# Nanobody variants against a halobacterial output domain-containing protein

The target, a halobacterial output domain-containing protein from Natrialbaceae: MATEHHRNDIGGNSSTDEQTYVFSPEKAPSLAVVEAVASASETDPTAIPPLYDAIEPDALDATFESASSQPGATRRVSFSYDGFDVTVDGGPAVTVTLE

The starting nanobody (VHH): QVQLQESGGGLVQAGGSLRLSCAASGRTFSDLAMGWYRQAPGKEREFVATILSNGFTFYADSVKGRFTISRDNAKNTVYLQMNSLKPEDTAVYYCAAAVTFLGKNVRSPRSYDYWGQGTQVTVSS

Computed backbone of the complex, before any changes:
Amino acid sequence: MATEHHRNDIGGNSSTDEQTYVFSPEKAPSLAVVEAVASASETDPTAIPPLYDAIEPDALDATFESASSQPGATRRVSFSYDGFDVTVDGGPAVTVTLE
Amino acid sequence: QVQLQESGGGLVQAGGSLRLSCAASGRTFSDLAMGWYRQAPGKEREFVATILSNGFTFYADSVKGRFTISRDNAKNTVYLQMNSLKPEDTAVYYCAAAVTFLGKNVRSPRSYDYWGQGTQVTVSS
């Protein structure tokens, strides 16, 4: 399936711009996403759009609450936020990938 | 305060294998995140792989399935096993280390505090 995140800047937005942020397994995924996006945008976290506009933060956090205690379980959530295609992976660490 | 020394580079035919090593000194190795980057002539330094202090690994898409990063904390050494080598893998390979990288982009060279001097890998067709 082809990726459908076409924008006017296709020539300037390549897969080599993928960013991967790693956080402590105790970090709330909702906070990790905001921090990763703020870092990628070089912007104060209080100045980026509220995460709630893209995904319910408590629901996101609840998805990963037991990920570290369920061996073999894969938790991954993807959504669009602040111009990024965001993927959150659960496991031994909270991982946020931005495209 | 951390010194990194790469070894194991060389000339190899396409389809062949090499194993790079990076010895670290000057600080507790087990606390460091360790990574490999490469730079071909005329190109920017490119992320290859990173292994965290807890053993978790990340790879560039171009090397996934062919390269394996590992660490031996008893020897203060990180390794890069490179299999199924292609001419496109020709580059100087650099070892890098980060003291603290939580909340940082593991694919960015700016996230790494220490760098080795590099070892040349040349893959002939």

The site comprises target strand residues Q19, T20, Y21, V22, F23 and T95, together with loop residues E18, S24, P25, P92 and A93. Numbering runs sequentially along each chain, not by an antibody scheme. Nothing here is measured: structures and binding effects alike are computed. Each variant is built on and compared with the best design so far, called the reference.

## F56→L and L102→Y

I'd call this pair a big winner for predicted binding. The starting design has no reliable placement on the target, but the variant does. Y102 in CDR3 rests against target V22, F23 and S24, while L56 in CDR2 only grazes target P92, A93 and T95. The tyrosine's broad ring plausibly helps, though neither change is tested alone. This variant becomes the reference.

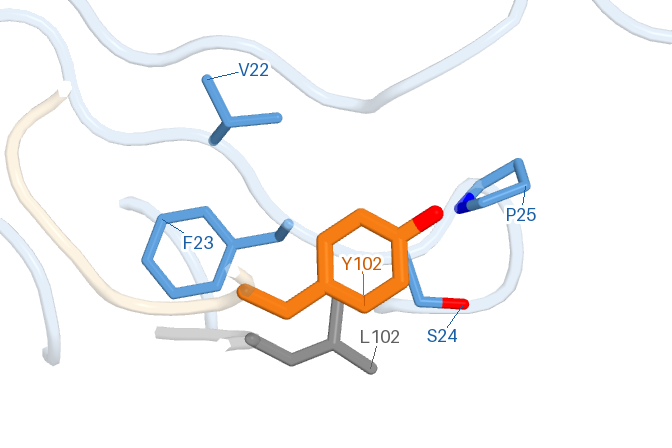
L102→Y beside target V22, F23, S24 and P25, with the old side chain gray, the new one orange and target residues blue. Each close-up shows one of several predicted models, with close polar atoms joined by dashes; the text follows the consensus of the predictions, so the two can differ.

## N105→T

The binder with N105→T is a much weaker predicted hit than the reference. In CDR3, N105 lies against target Q19 and Y21 and hydrogen-bonds to the backbone of T20. With threonine, no convincing complex emerges. Its shorter, branched side chain probably cannot reproduce the amide's bonding geometry. N105 stays.

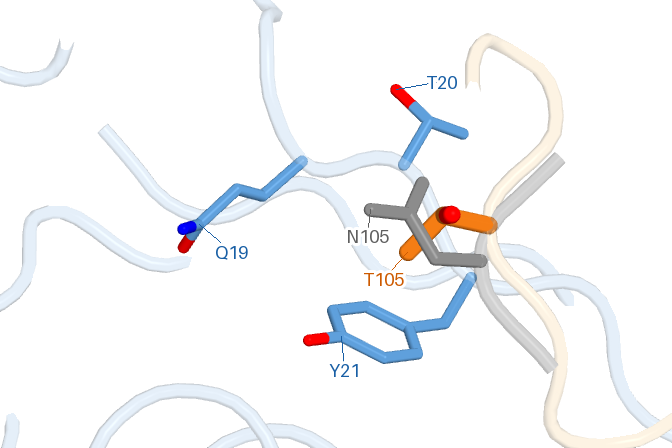
N105→T with target Q19, T20 and Y21.

## G103→Y and V106→H

These CDR3 changes are likely a major setback for predicted binding. In the reference, G103 and V106 pair backbone to backbone with target V22 and T20 respectively, much as neighboring β-strands do, and V106 also packs against both. The variant cannot be placed reliably. Bulkier side chains may disrupt this close pairing, but either change could be responsible. Both are dropped.

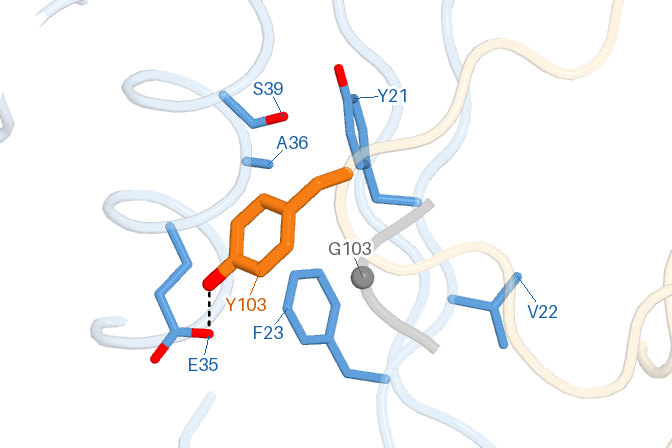
G103→Y with target Y21, V22, F23, E35, A36 and S39.

## N105→Y and V106→S

Together, these changes appear to impair modelled binding severely. The binder shifts: Y105 packs and forms a backbone hydrogen bond with target T20, while S106 keeps none of valine's steady contacts. Binder N54 gains a hydrogen bond to target T95 and binder K104 meets target Y21, but binder F58 leaves target V22, and binder D61 and R107 draw away from target E18. The new contacts apparently cannot replace the original arrangement, and the reference stands.

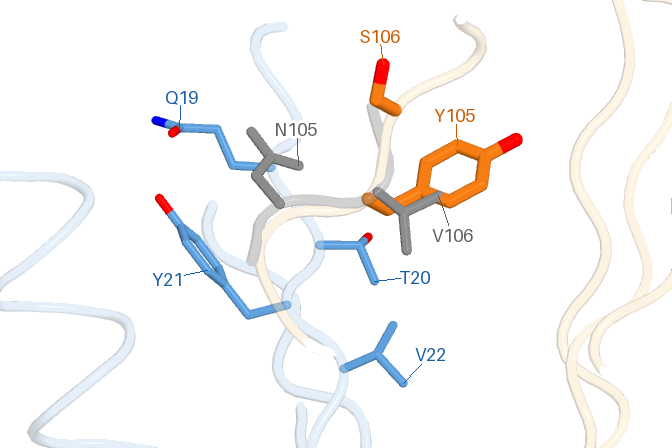
N105→Y and V106→S with target Q19, T20, Y21 and V22.

## F58→L

F58→L: a better binder, by prediction. In CDR2, phenylalanine covers target T20, V22 and T95, whereas the smaller leucine, still hydrophobic, reaches only T20. The contacts do not explain the gain. L58 is carried into the new reference.

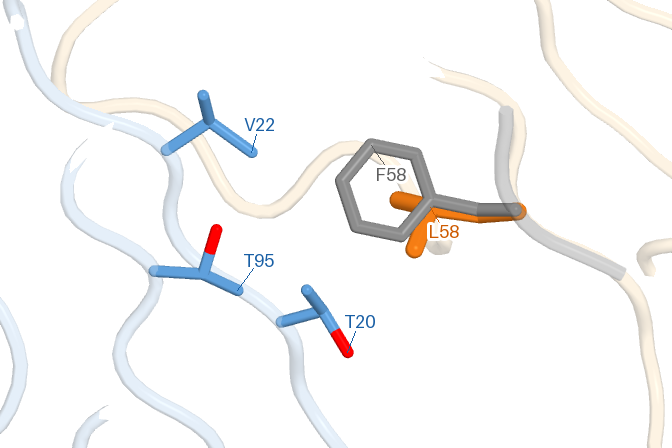
F58→L with target T20, V22 and T95.

## L56→N

I'd call L56→N a heavy loser for predicted binding. In the current reference, this CDR2 leucine leans on target V22; asparagine merely brushes target T95. A polar amide is presumably a poor substitute for a hydrocarbon side chain beside valine. L56 stays.

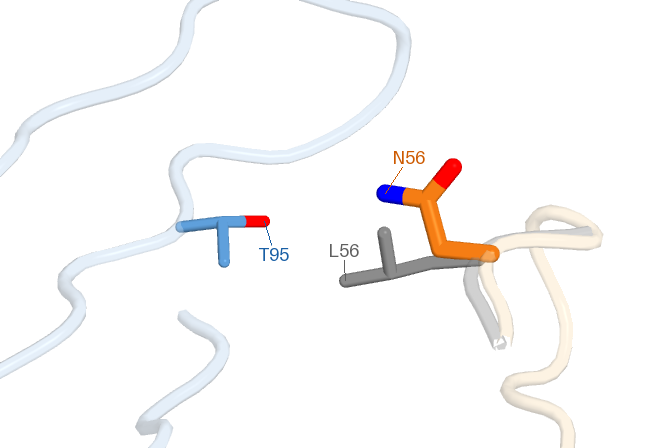
L56→N with target T95, the old binder laid onto the new pose.

## N105→L

With N105→L, the binder is expected to be a far weaker hit than the reference. No dependable binding mode remains. Leucine is close to asparagine in size and shape, but its side chain cannot hydrogen-bond to the target T20 backbone. Taken with the threonine result, this suggests that the position needs a precisely placed polar group as well as packing against target Q19 and Y21. The change is dropped.

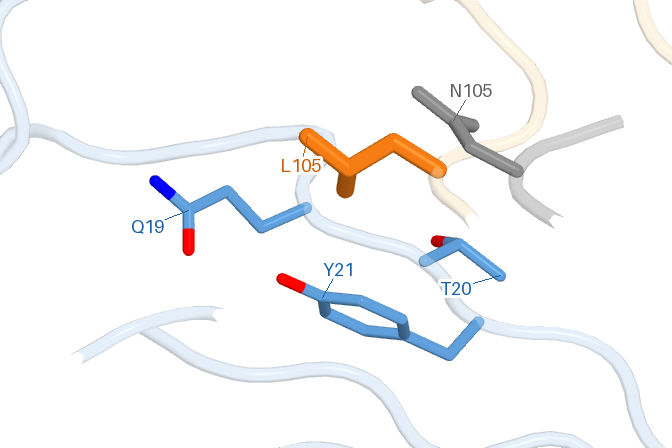
N105→L with target Q19, T20 and Y21.

## R107→Y

R107→Y is likely a large setback in computed binding. This CDR3 arginine runs along target E18, Q19 and T20, forming a salt bridge with E18 and a hydrogen bond with T20. Tyrosine still touches E18 and T20 but makes neither polar interaction, and binder L58 also loses its hold on T20. An uncharged ring seems ill suited to this acidic end of the site. R107 stays.

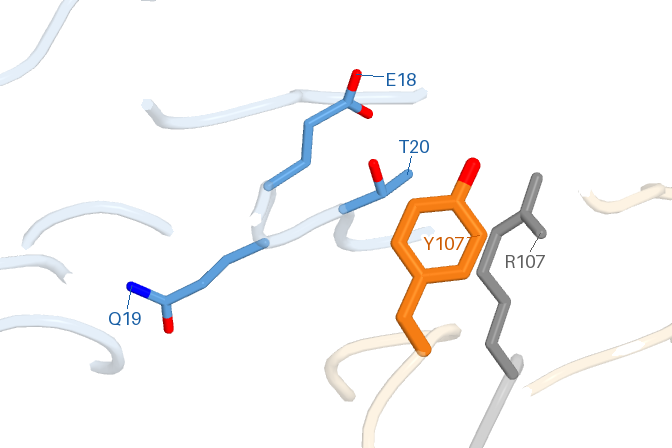
R107→Y with target E18, Q19 and T20.

## L52→F and Y102→Q

This pair appears to weaken predicted binding sharply. CDR2 position 52 contacts target V22 with either side chain, but Q102 only skims target V22, F23 and S24, which tyrosine covers. Binder G103 also trades its backbone pairing with target V22 for a hydrogen bond to target S39. Loss of the tyrosine ring is the more visible explanation, although F52 may contribute. Neither change is kept.

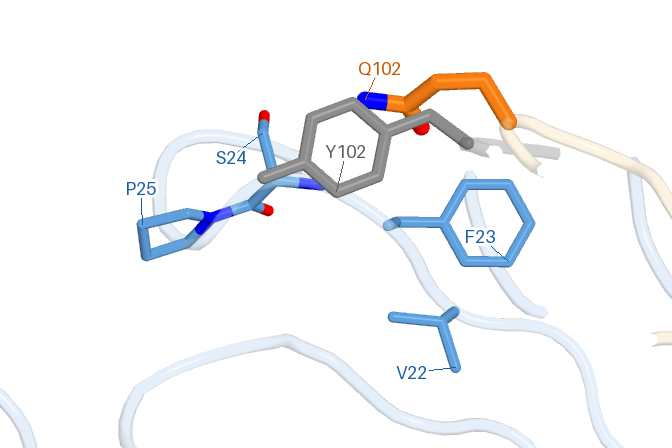
Y102→Q with target V22, F23, S24 and P25.

## L58→T, F101→S and K104→M

These changes together: a much worse binder in the model, with no trustworthy placement. In the reference, L58 sits on target T20, while in CDR3, F101 lightly touches target V22 and K104 grazes target T20, Y21 and V22. Losing hydrophobic bulk at 58 and 101 may undermine packing or loop shape, but the effects cannot be separated. The reference is unchanged.

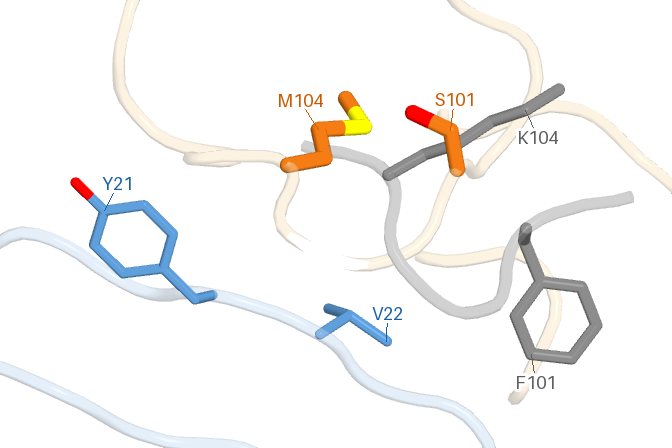
K104→M and F101→S with target Y21 and V22.

## R110→E

I'd call R110→E neutral for predicted binding. Reversing this CDR3 charge removes a salt bridge with target E42, and glutamate finds no lasting partner. That bridge lies outside the main site and seems to contribute little. The reference keeps R110.

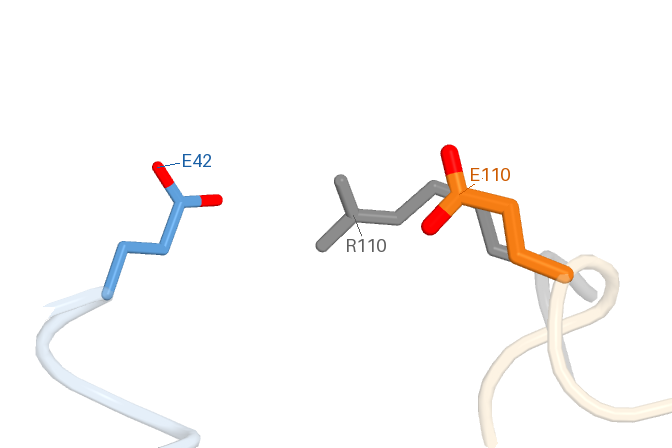
R110→E with target E42.

## N54→D, L58→G and F101→M

The binder with these changes is a far weaker computed hit than the reference. CDR2 position 54 remains in marginal contact with target P92, as does binder position 101 with target V22. Glycine at 58 gives up leucine's packing on target T20 and, as the binder shifts, skims target D9, I10 and G11. Binder K104 gains a backbone bond with target V22, but binder D61 moves away from target E18 and binder R107 loses its packing and salt bridge there. The rearrangement may explain the loss, without singling out one change. None is kept.

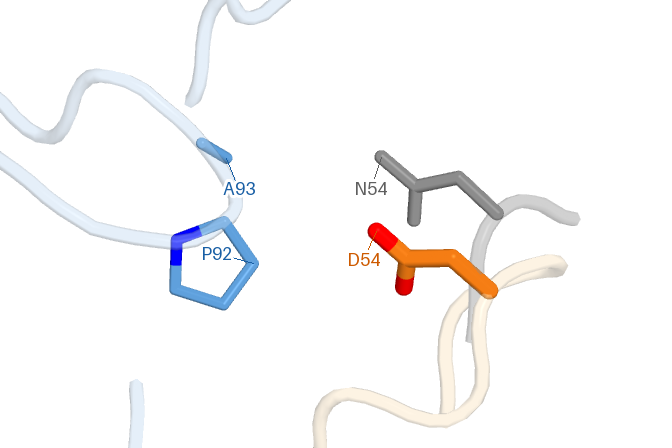
N54→D with target P92 and A93.

## K104→M, N105→T and R107→K

This CDR3 combination is likely a severe setback for modelled binding, and yields no credible complex. It alters the lightly engaged K104, the N105 amide that bonds to target T20, and the arginine that bridges to target E18. Lysine preserves the charge at 107, but N105→T is already highly damaging alone, so little can be inferred about the other changes. The reference stands.

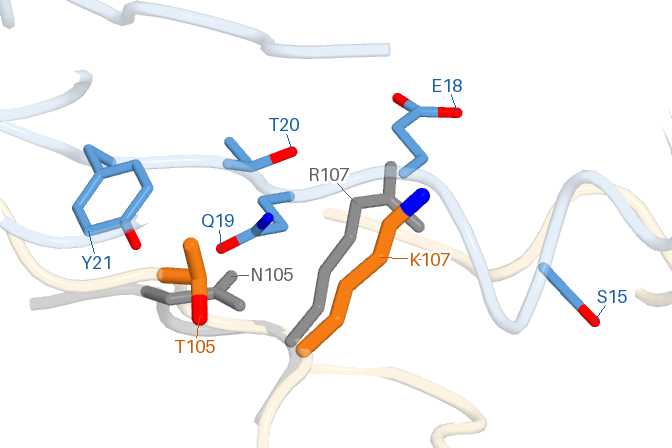
R107→K and N105→T with target S15, E18, Q19, T20 and Y21, the variant laid onto the earlier design's pose.

## N54→P, G103→N and N105→Q

These changes appear to impair predicted binding greatly, leaving the binder's position uncertain. N54 has only glancing contact with target P92 and A93 in the reference, whereas G103 and N105 bond to the target backbone at V22 and T20. A side chain at 103 may strain the loop, glutamine may overreach, and proline may constrain CDR2. None of these effects is isolated, and all three changes are dropped.

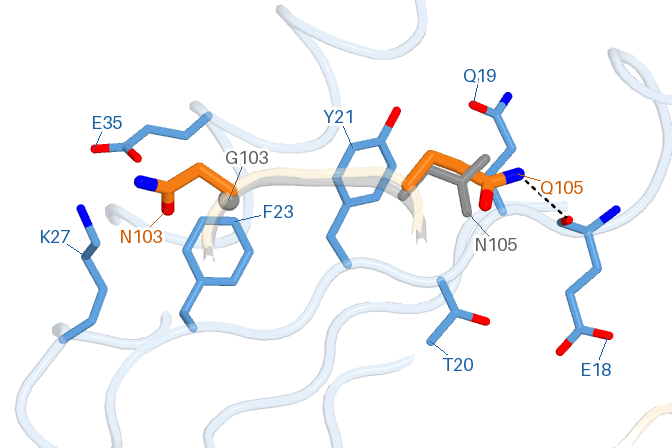
N105→Q and G103→N with target E18, Q19, T20, Y21, F23, K27 and E35.

## L56→P

L56→P: a worse predicted binder. Leucine's packing against target V22 disappears, and proline makes no stable contact. Although nonpolar, proline folds back onto its own backbone. With the asparagine result, this suggests that position 56 benefits from hydrophobic reach. L56 stays.

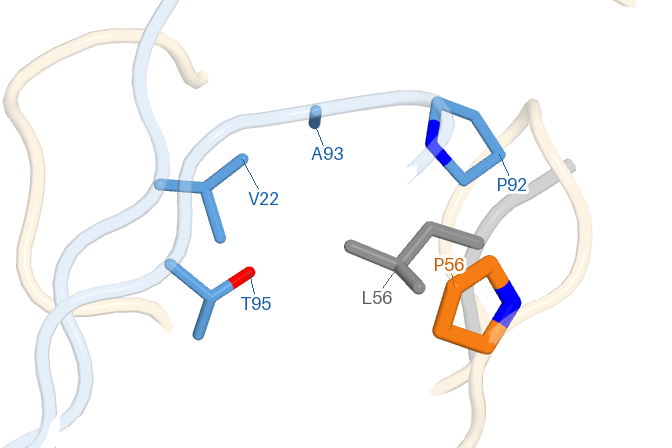
L56→P with target V22, P92, A93 and T95.

## A33→S, L58→F and F101→L

I'd call this combination a winner for predicted binding. Restored F58 spreads from target T20 onto V22 and T95. CDR1 position 33 has no steady target contact before or after, and L101 grazes target V22 as phenylalanine does. Binder N54 gains a hydrogen bond to the target P92 backbone, and binder K104 pairs its backbone with target V22. Since leucine outranks phenylalanine when position 58 changes alone, the credit belongs to the combination. All three changes are carried forward.

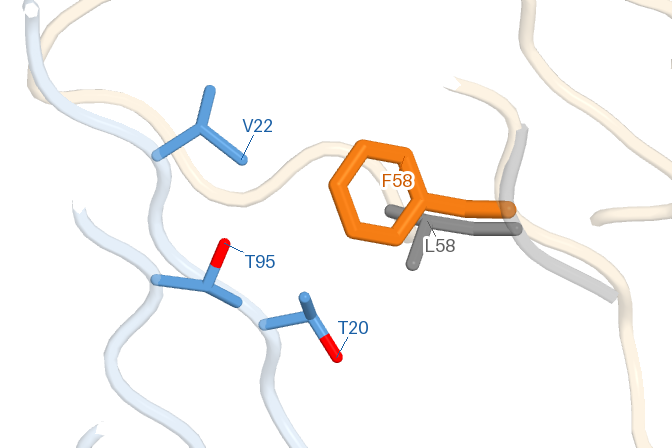
L58→F with target T20, V22 and T95.

## The resulting design

The overall best differs from the start by A33→S, F56→L, F101→L and L102→Y, and is predicted to bind far better, with a confidently modelled interface.

Its sequence: QVQLQESGGGLVQAGGSLRLSCAASGRTFSDLSMGWYRQAPGKEREFVATILSNGLTFYADSVKGRFTISRDNAKNTVYLQMNSLKPEDTAVYYCAAAVTLYGKNVRSPRSYDYWGQGTQVTVSS

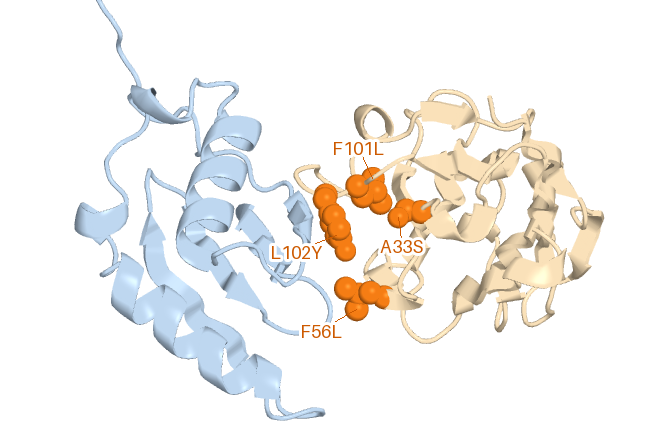
The whole final complex, with the target pale blue, the binder pale orange and side chains that differ from the start as orange spheres.

## What this target wants from a binder

The predictions favor a CDR3 that runs along the target strand, pairing the backbones of binder G103, K104 and V106 with target V22 and T20. Single changes support asparagine at 105, bonding to the target backbone, and arginine at 107, bridging to target E18. Combined changes suggest keeping an aromatic ring at 102, glycine at 103 and a compact hydrophobic residue at 106.

In CDR2, the predictions favor leucine at 56 and a hydrophobic side chain at 58 over target T20, either leucine or phenylalanine depending on context. Position 110 tolerates charge reversal. Framework D61 sits near the like-charged target E18, and changing it remains untested. The predictions argue against replacing N105, putting tyrosine at 107, placing asparagine or proline at 56, or crowding the backbone pairing.